# Reading a nanobody interface, change by change

The target was the Phage-Barnase-EndoU-ColicinE5/D-RelE like nuclease 3 domain-containing protein from Eubacteriales, or possibly one domain of it.

Target sequence: MKTLNPNWNDLKKIAATRVPELLYQTEYSFVGLIDLNHHTISRCRLDAKSGEDFLTSTDSYERICELMKRLHIPPVDYDYFDSHNPLTKVKHALDTHGNYSYTLHHVKNNKEQIVRYNFVYFDKEQQLVLSTIQDISYLAYQDFVTGDLNRIGF

Starting binder, a 122-residue nanobody: QVQLVESGGGSVQAGGSLRLSCAASGSISSFDVMGWYRQAPGKQRELVAAIIINGYILYADFVKGRFTISRDNAKNTVYLQMNSLKPEDTAVYYCKAEKYDFFGPGRDKFYWGQGTQVTVSS

Backbone model:
């Protein structure tokens, strides 16, 4: 009889749940809802409670892109960011491939991080797009070190 | 806790100049963006100019080099120099200060002044 940890099946269940959560538990720098027809973006309040507005801070999408660029994107990445953020490119990629993402550097508190911008239709008929920014620095480092974790399925 | 006070509005003939000031006071020591908006009667409020804490400046297209925004971080004050004024510039001008929560739960803070009237007669 092979001796196993008596909680092995529970540990396997916990690991199956927790490992994907750990891979997705990077802080989102931004979660927004884009209206492609009006060129607006609203912030999603992930901590909103019943009776609070979940969508707030509605502004021009292009204005928010410019703010993000000037506040958090290294100047060496400006041209790359400008070539990827136009809503015409976002819509084309979503209509063609069903999703759209790109990666670049952010600066936060004088530290660089690697982030991924992601876009997916929230409601295609209404032309609403969910936009997220995810810190993936540990994934890029793990890709370098181990290889096995660099394919997390996004 | 945060108060924005505009000054420098008034009446001027077309072609004239005015300088607006907005002083921020209160519990927030720095803002990511300070800027000016305007609203004419029956129209929506529109951006005029904004300056980001890193020094980058954004102007609305209608400004076309006639207005200059500047910021004195030590005084927490933003200025709008308006030259070559036209009757179309007649509006209430509002100061706005913005603090973004990009790395948190999305609770951005926006503050507005009461506005200052600018009237440009032909």
């Amino acid at each position: 009889m092979k001796t196993l940890n008596p909680n092995w099946n529970d540990l396997k269940k916990i690991a199956a749940t927790r490992v994907p959560e750990l891979l997705y538990q990077t802080e989102y720098s931004f979660v927004g809802l884009i209206d492609l027809n009006h060129h607006t973006i609203s912030r999603c309040r992930l901590d909103a409670k019943s009776g609070e507005d979940f969508l707030t801070s509605t502004d021009s999408y292009e204005r928010i892109c410019e703010l993000m660029k000037r506040l958090h994107i290294p100047p060496v990445d400006y041209d790359y960011f400008d070539s990827h953020n136009p809503l015409t490119k976002v819509k084309h990629a979503l209509d063609t491939h069903g999703n759209y993402s790109y990666t670049l550097h952010h600066v936060k508190n004088n530290k660089e991080q690697i982030v991924r911008y992601n876009f997916v239709y929230f409601d295609k008929e209404q032309q609403l797009v969910l936009s997220t920014i995810q810190d993936i620095s540990y994934l890029a480092y793990q890709d370098f070190v181990t290889g096995d974790l660099n394919r997390i399925g996004f | 806790q945060v108060q924005l006070v505009e000054s420098g509005g008034g009446s001027v003939q077309a072609g004239g100049s005015l300088r607006l000031s907005c002083a921020a006071s209160g519990s927030i020591s720095s803002f990511d963006v300070m800027g000016w908006y305007r609203q004419a009667p029956g129209k929506q409020r529109e951006l005029v100019a904004a300056i980001i804490i890193n020094g980058y400046i954004l102007y609305a297209d209608f400004v076309k080099g006639r207005f200059t925004i500047s910021r004195d971080n030590a005084k927490n004050t933003v200025y709008l120099q308006m030259n070559s004024l036209k009757p179309e510039d007649t509006a209430v001008y509002y100061c706005k200060a913005e603090k973004y929560d990009f790395f948190g739960p999305g609770r951005d803070k926006f503050y507005w002044g009461q506005g200052t009237q600018v009237t440009v007669s032909s």

The site combined a hydrophobic patch (target Phe30, Ile64, Leu67, Met68 and Leu71) with charged surroundings, including target Arg43, Arg45, Asp47 and Arg63. The binder's CDR1 and CDR2 loops met the helix carrying Leu67, while CDR3 spanned both patch and charges. Numbering runs sequentially along each chain and follows no antibody scheme.

Every structure and outcome here reflects a computational prediction, not a laboratory measurement. Each variant was built from, and compared with, the best design so far, called the template.

## 1. Isoleucine 52 to aspartate, phenylalanine 102 to glutamine

Changing isoleucine 52 to aspartate and phenylalanine 102 to glutamine in the binder greatly weakened predicted binding. Ile52 in CDR2 had rested on target Leu67, Arg70 and Leu71, and Phe102 in CDR3 on target Phe30, Met68, Leu71 and His72. The variant could not be placed reliably, plausibly because polar groups gain little from shedding water against a greasy surface. Neither change was kept.

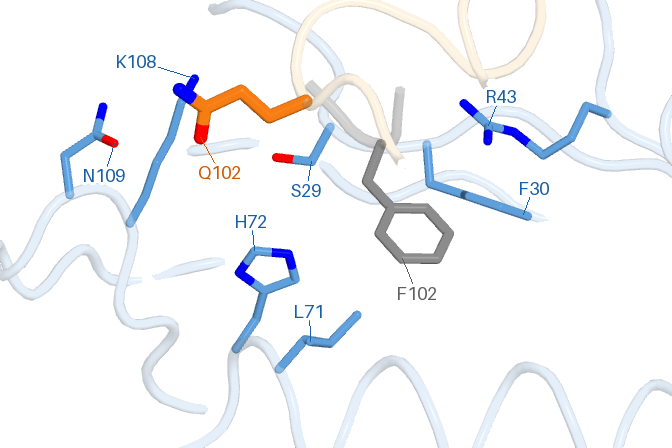
Binder phenylalanine 102 (gray) to glutamine (orange), overlaid on the template's pose, with target residues including Phe30, Leu71 and His72 in blue. Each close-up shows one of several predicted models, with close polar atoms joined by dashes; the text goes by what most predictions agree on, which may be fewer bonds.

## 2. Tyrosine 56 to leucine, phenylalanine 102 to leucine

Due to the changes of tyrosine 56 and phenylalanine 102 to leucine, the modelled interaction was undermined. In CDR2, Leu56 still touched target Glu66 but lost the tyrosine's hydrogen bond to it and its contact with Arg70. Leu102 met target Arg43, Leu67 and Met68, leaving Phe30, Leu71 and His72. Hydrophobicity alone apparently could not replace the two rings, and the template stood.

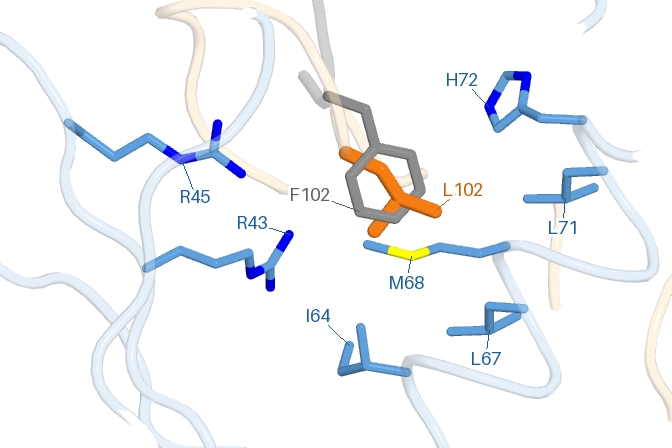
Binder phenylalanine 102 to leucine, with target Arg43, Leu67, Met68 and His72.

## 3. Phenylalanine 102 to glutamate

If given phenylalanine 102 to glutamate, the binder was expected to bind far worse. No dependable pose emerged. This single change showed how sensitive the position was, probably because a carboxylate is costly to bury where the ring had covered target Phe30 and Met68. Phenylalanine stayed.

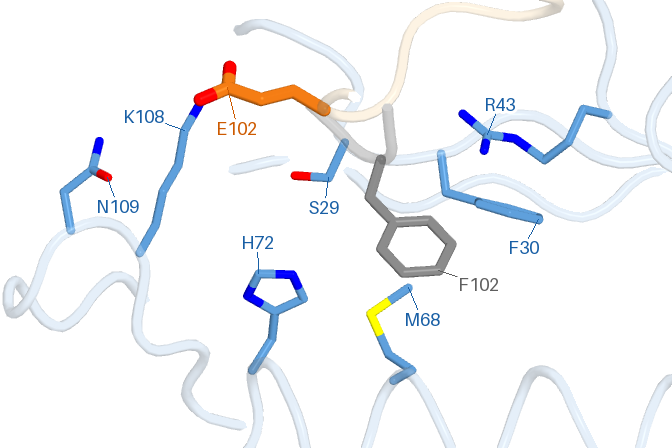
Binder phenylalanine 102 to glutamate, overlaid on the template's pose, with target Phe30, Met68 and His72.

## 4. Isoleucine 52 to leucine

With isoleucine 52 changed to leucine, the binder was predicted to outbind the template. Leu52 touched the same target residues, Leu67, Arg70 and Leu71, so its own contacts did not explain the gain. Its different branching may have let the loops settle: binder Phe103 gained a backbone hydrogen bond with target Ser29, although binder Asn54 and Phe102 each lost some packing. This variant became the template.

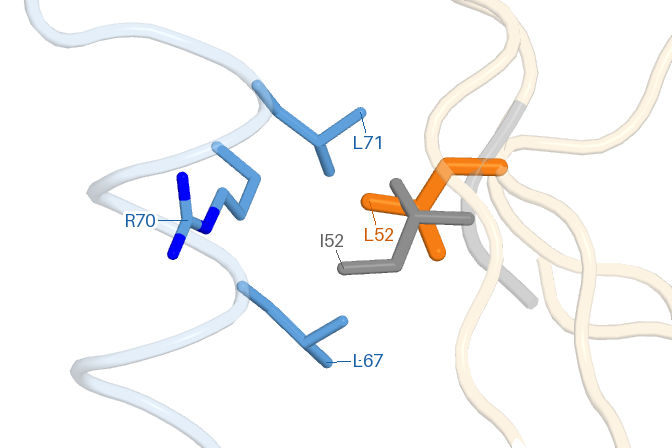
Binder isoleucine 52 to leucine, with target Leu67, Arg70 and Leu71.

## 5. Tyrosine 56 to glycine, arginine 107 to proline

Changing tyrosine 56 to glycine and arginine 107 to proline sharply weakened computed binding. Tyr56 had lain against target Arg70 and hydrogen-bonded to it, whereas glycine only grazed it. Arg107 in CDR3 had formed a salt bridge with target Asp47, despite sitting near the like charge of target Arg45, and proline found no lasting partner. Either loss could have mattered, and both changes were dropped.

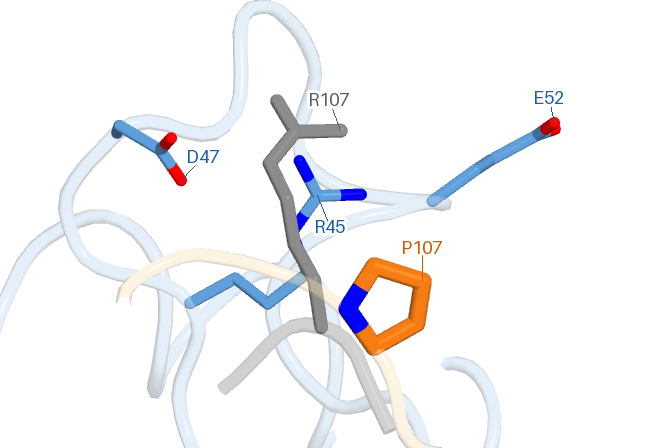
Binder arginine 107 to proline, with target Arg45, Asp47 and Glu52.

## 6. Tyrosine 100 to leucine, arginine 107 to proline

Due to tyrosine 100 becoming leucine and arginine 107 becoming proline, the predicted interaction suffered. Tyr100 in CDR3 had hydrogen-bonded to target Arg63 and leaned on Leu67. Leucine, lacking the hydroxyl, merely brushed target Leu67 and Leu71, while proline hardly reached target Thr56. Binder Phe103 also lost its backbone bond with target Ser29, suggesting a disturbance along the loop. The template was retained.

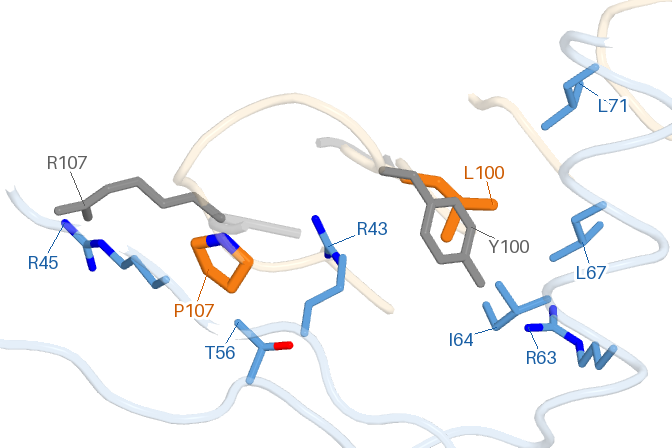
Binder tyrosine 100 to leucine and arginine 107 to proline, with target Arg45, Thr56, Arg63 and Leu67.

## 7. Phenylalanine 102 to tryptophan, arginine 107 to asparagine

Given phenylalanine 102 to tryptophan and arginine 107 to asparagine, the binder was expected to bind better. The larger ring kept target Phe30, Ile64, Met68 and His72 and added Leu67 and Leu71. Neutral Asn107 hydrogen-bonded to both target Arg45 and Asp47, giving up a salt bridge but removing a repulsion. Framework Tyr37 of the binder also gained a hydrogen bond to target Arg63. Fuller packing and charge relief may both have helped, and both changes were carried forward.

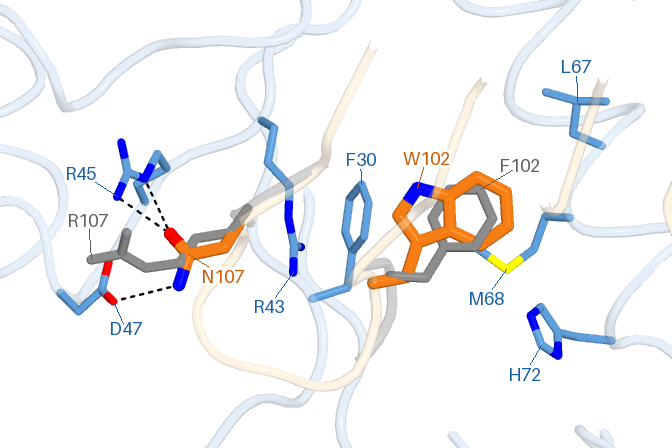
Binder phenylalanine 102 to tryptophan and arginine 107 to asparagine, with target Phe30, Arg45, Asp47 and Met68.

## 8. Leucine 52 to isoleucine, glycine 106 to aspartate

With leucine 52 returned to isoleucine and glycine 106 changed to aspartate, the binder fell far behind the template in the prediction. Position 52 kept its partners. Asp106 made a backbone hydrogen bond to target Arg43, which glycine had only skimmed, but neighbouring binder Pro105 lost its backbone bond with target Leu46. Isoleucine had already fared worse than leucine, and losing glycine's flexibility may have added strain in CDR3. Neither change survived.

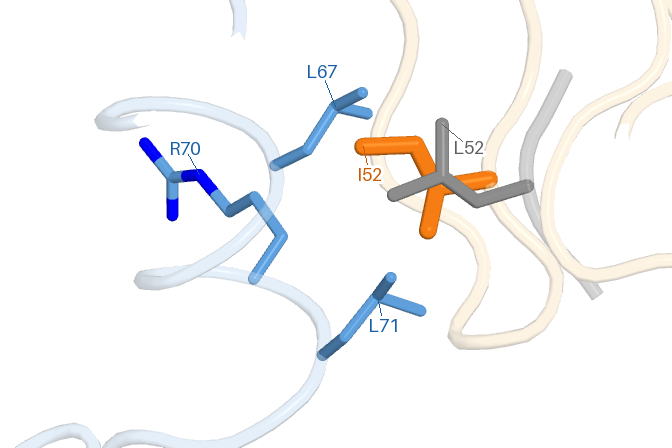
Binder leucine 52 to isoleucine, with target Leu67, Arg70 and Leu71.

## 9. Glycine 106 to leucine, asparagine 107 to proline

Changing glycine 106 to leucine and asparagine 107 to proline weakened modelled binding. Leu106 scarcely met target Arg43, and Pro107 replaced asparagine's hydrogen bonds with packing against target Arg43, Arg45 and Thr56. The binder shifted, and its Tyr100 and Asp101 lost hydrogen bonds to target Arg63 and Arg43, respectively. A stiffer, less polar loop probably suited this charged area poorly. The template stood.

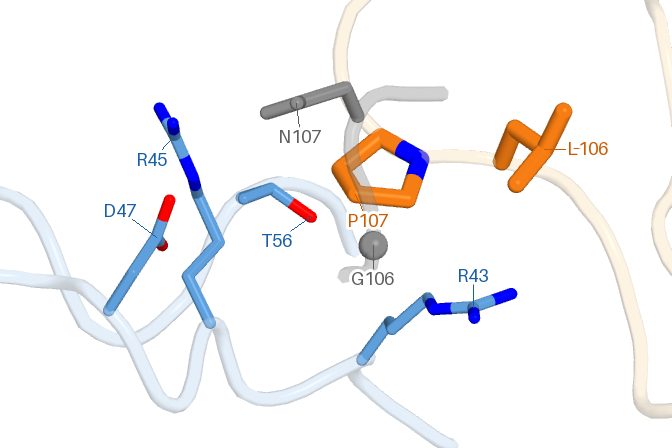
Binder glycine 106 to leucine and asparagine 107 to proline, with target Arg43, Arg45, Asp47 and Thr56.

## 10. Tyrosine 56 to glycine, phenylalanine 110 to aspartate

Due to tyrosine 56 becoming glycine and phenylalanine 110 becoming aspartate, the computed interaction was severely undermined. Tyr56 had held target Arg70, and Phe110 in CDR3 had rested on target Ser57. Removing both rings may have cost two separate supports, but the resulting pose was too uncertain to interpret. Both changes were discarded.

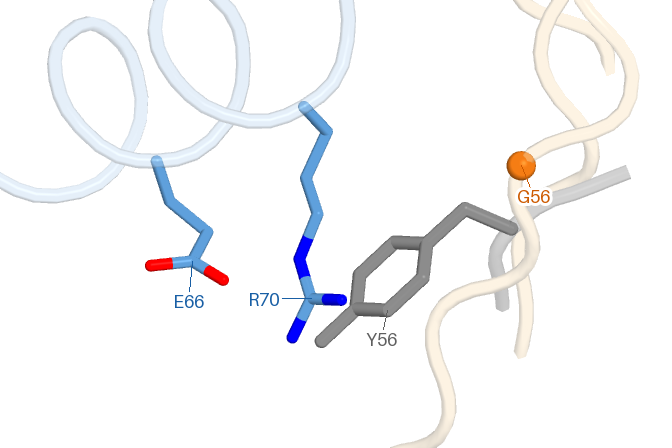
Binder tyrosine 56 to glycine, with target Glu66 and Arg70.

## 11. Leucine 58 to methionine, asparagine 107 to proline

If given leucine 58 to methionine and asparagine 107 to proline, the binder was predicted to bind much worse. Leu58 in CDR2 had sat against target Glu66, where methionine made only glancing contact. Pro107 traded the bonds to target Arg45 and Asp47 for a backbone bond to Arg43. The pose moved, and binder Tyr56 and Tyr100 lost their hydrogen bonds, which may explain the size of the drop. The template was unchanged.

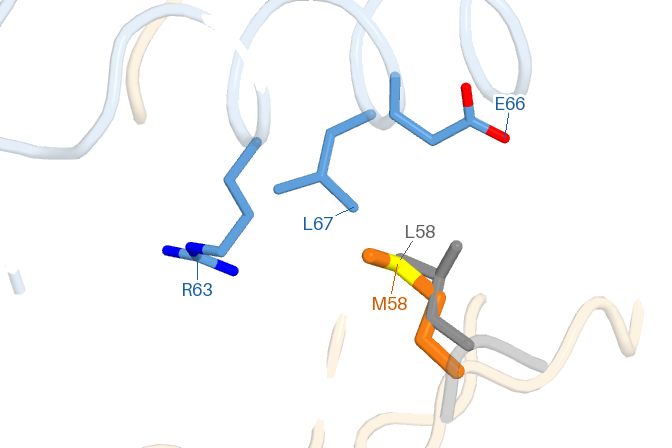
Binder leucine 58 to methionine, with target Arg63, Glu66 and Leu67.

## 12. Aspartate 101 to asparagine, asparagine 107 to glutamate

With aspartate 101 changed to asparagine and asparagine 107 to glutamate, the modelled binder outbound the template. Position 101 in CDR3 kept its backbone hydrogen bond to target Arg43. Glu107 exchanged the hydrogen bonds to target Arg45 and Asp47 for a salt bridge with Arg45, while binder Phe103 gained contacts with target Phe30, Met68 and Lys108. Charge pairing was a plausible cause, though neither change was tested alone. Both entered the template.

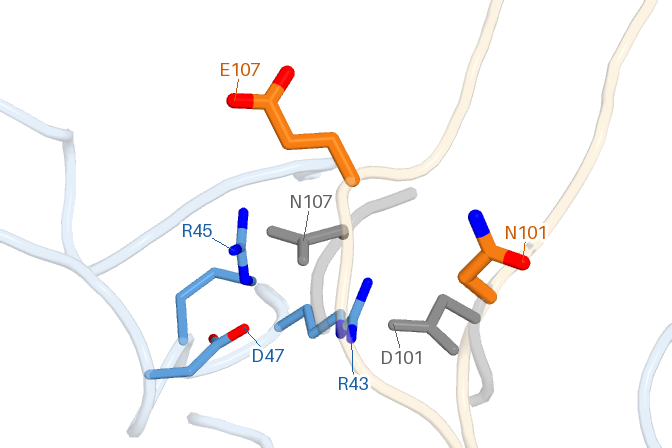
Binder aspartate 101 to asparagine and asparagine 107 to glutamate, with target Arg43, Arg45 and Asp47.

## 13. Tyrosine 100 to arginine

Changing tyrosine 100 to arginine weakened predicted binding. Arginine formed a salt bridge with target Asp59 but gave up the hydrogen bond to target Arg63 and the packing against Leu67. The new charge pair apparently did not repay the loss of a side chain that served both polar and hydrophobic partners. Tyrosine stayed.

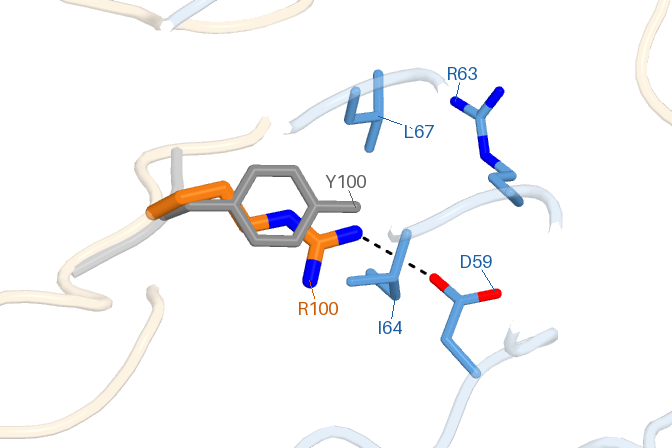
Binder tyrosine 100 to arginine, with target Asp59, Arg63 and Leu67.

## 14. Leucine 52 to phenylalanine, glutamate 107 to arginine

Due to leucine 52 becoming phenylalanine and glutamate 107 becoming arginine, the modelled interaction was greatly undermined. Phe52 reached no new partners, and Arg107 turned the attraction to target Arg45 into a like-charge encounter. Binder Tyr37 and Glu98 both lost hold of target Arg63. Repulsion, extra bulk or both may have been responsible, and the template was kept.

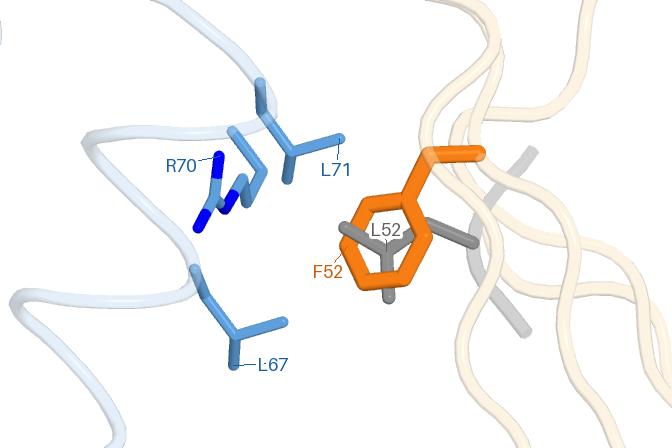
Binder leucine 52 to phenylalanine, with target Leu67, Arg70 and Leu71.

## 15. Tryptophan 102 to phenylalanine, glutamate 107 to tyrosine

Given tryptophan 102 to phenylalanine and glutamate 107 to tyrosine, the binder was expected to bind far worse. The smaller ring picked up target Arg43 but let go of Phe30, Leu67 and Leu71. Tyr107 lay against target Arg45 and hydrogen-bonded to it, without offering a complementary charge. Thinner packing and the lost salt bridge probably both counted. Neither change was adopted.

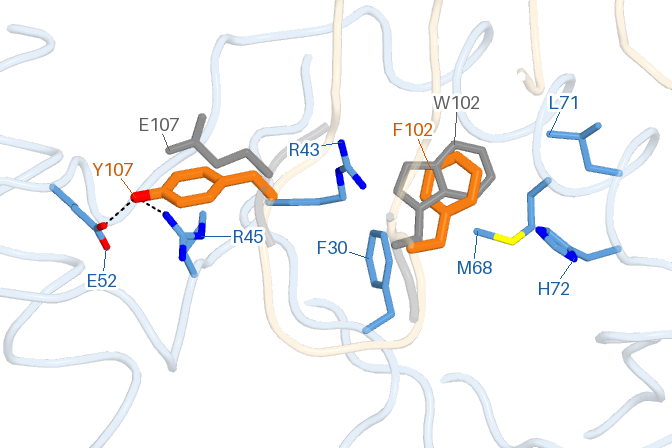
Binder tryptophan 102 to phenylalanine and glutamate 107 to tyrosine, with target Phe30, Arg45, Met68 and Leu71.

## 16. Tyrosine 100 to leucine, glutamate 107 to proline

With tyrosine 100 changed to leucine and glutamate 107 to proline, the binder was predicted to underperform the template by a wide margin. Both new residues only skimmed the target, forfeiting the hydrogen bond to its Arg63 and the salt bridge with its Arg45. The same residues had cost less in variant 6, perhaps because proline then displaced a less suitable arginine. The template stood.

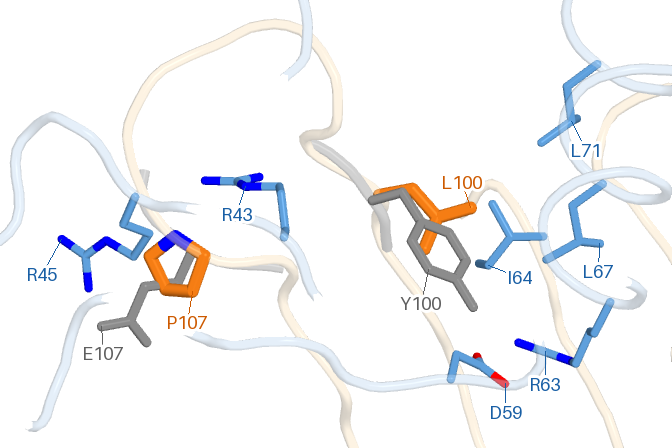
Binder tyrosine 100 to leucine and glutamate 107 to proline, with target Arg43, Arg45, Arg63 and Leu67.

## The resulting design and what the target favored

Variant 12 was the best overall, with a confidently modelled interface and far better predicted binding than the start. It carried Leu52, Asn101, Trp102 and Glu107.

Final sequence: QVQLVESGGGSVQAGGSLRLSCAASGSISSFDVMGWYRQAPGKQRELVAAILINGYILYADFVKGRFTISRDNAKNTVYLQMNSLKPEDTAVYYCKAEKYNWFGPGEDKFYWGQGTQVTVSS

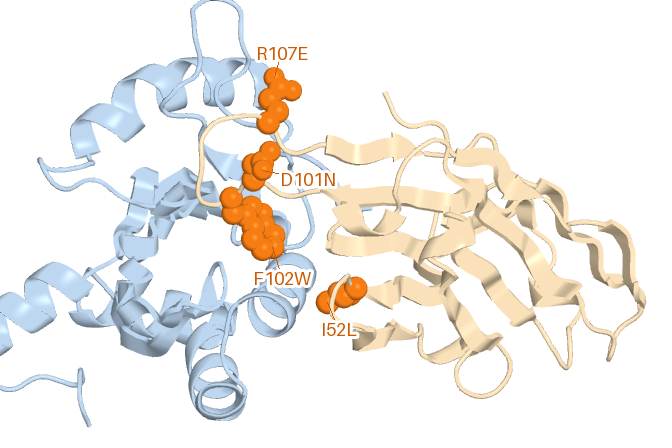
The final complex, with the target pale blue, the binder pale orange and side chains differing from the start as orange spheres.

On the hydrophobic patch, the predictions favored a large aromatic at binder position 102, with Phe103 beside it, and leucine at 52 against the target helix. Leu52 was the only gain isolated by a single change. Trp102, Glu107 and Asn101 each arrived as part of a pair.

Around the patch, they favored partners for the target's arginines: binder Glu107 for Arg45, Tyr100 for Arg63 and Tyr56 for Arg70. Binder Glu98 and Asp108 formed salt bridges with target Arg63 and Arg43, respectively, but were never varied.

The predictions most directly disfavored glutamate at binder position 102 and arginine at 100. Paired changes also argued against removing the rings at 56, 100 and 110, replacing Gly106, or placing proline or a positive charge at 107.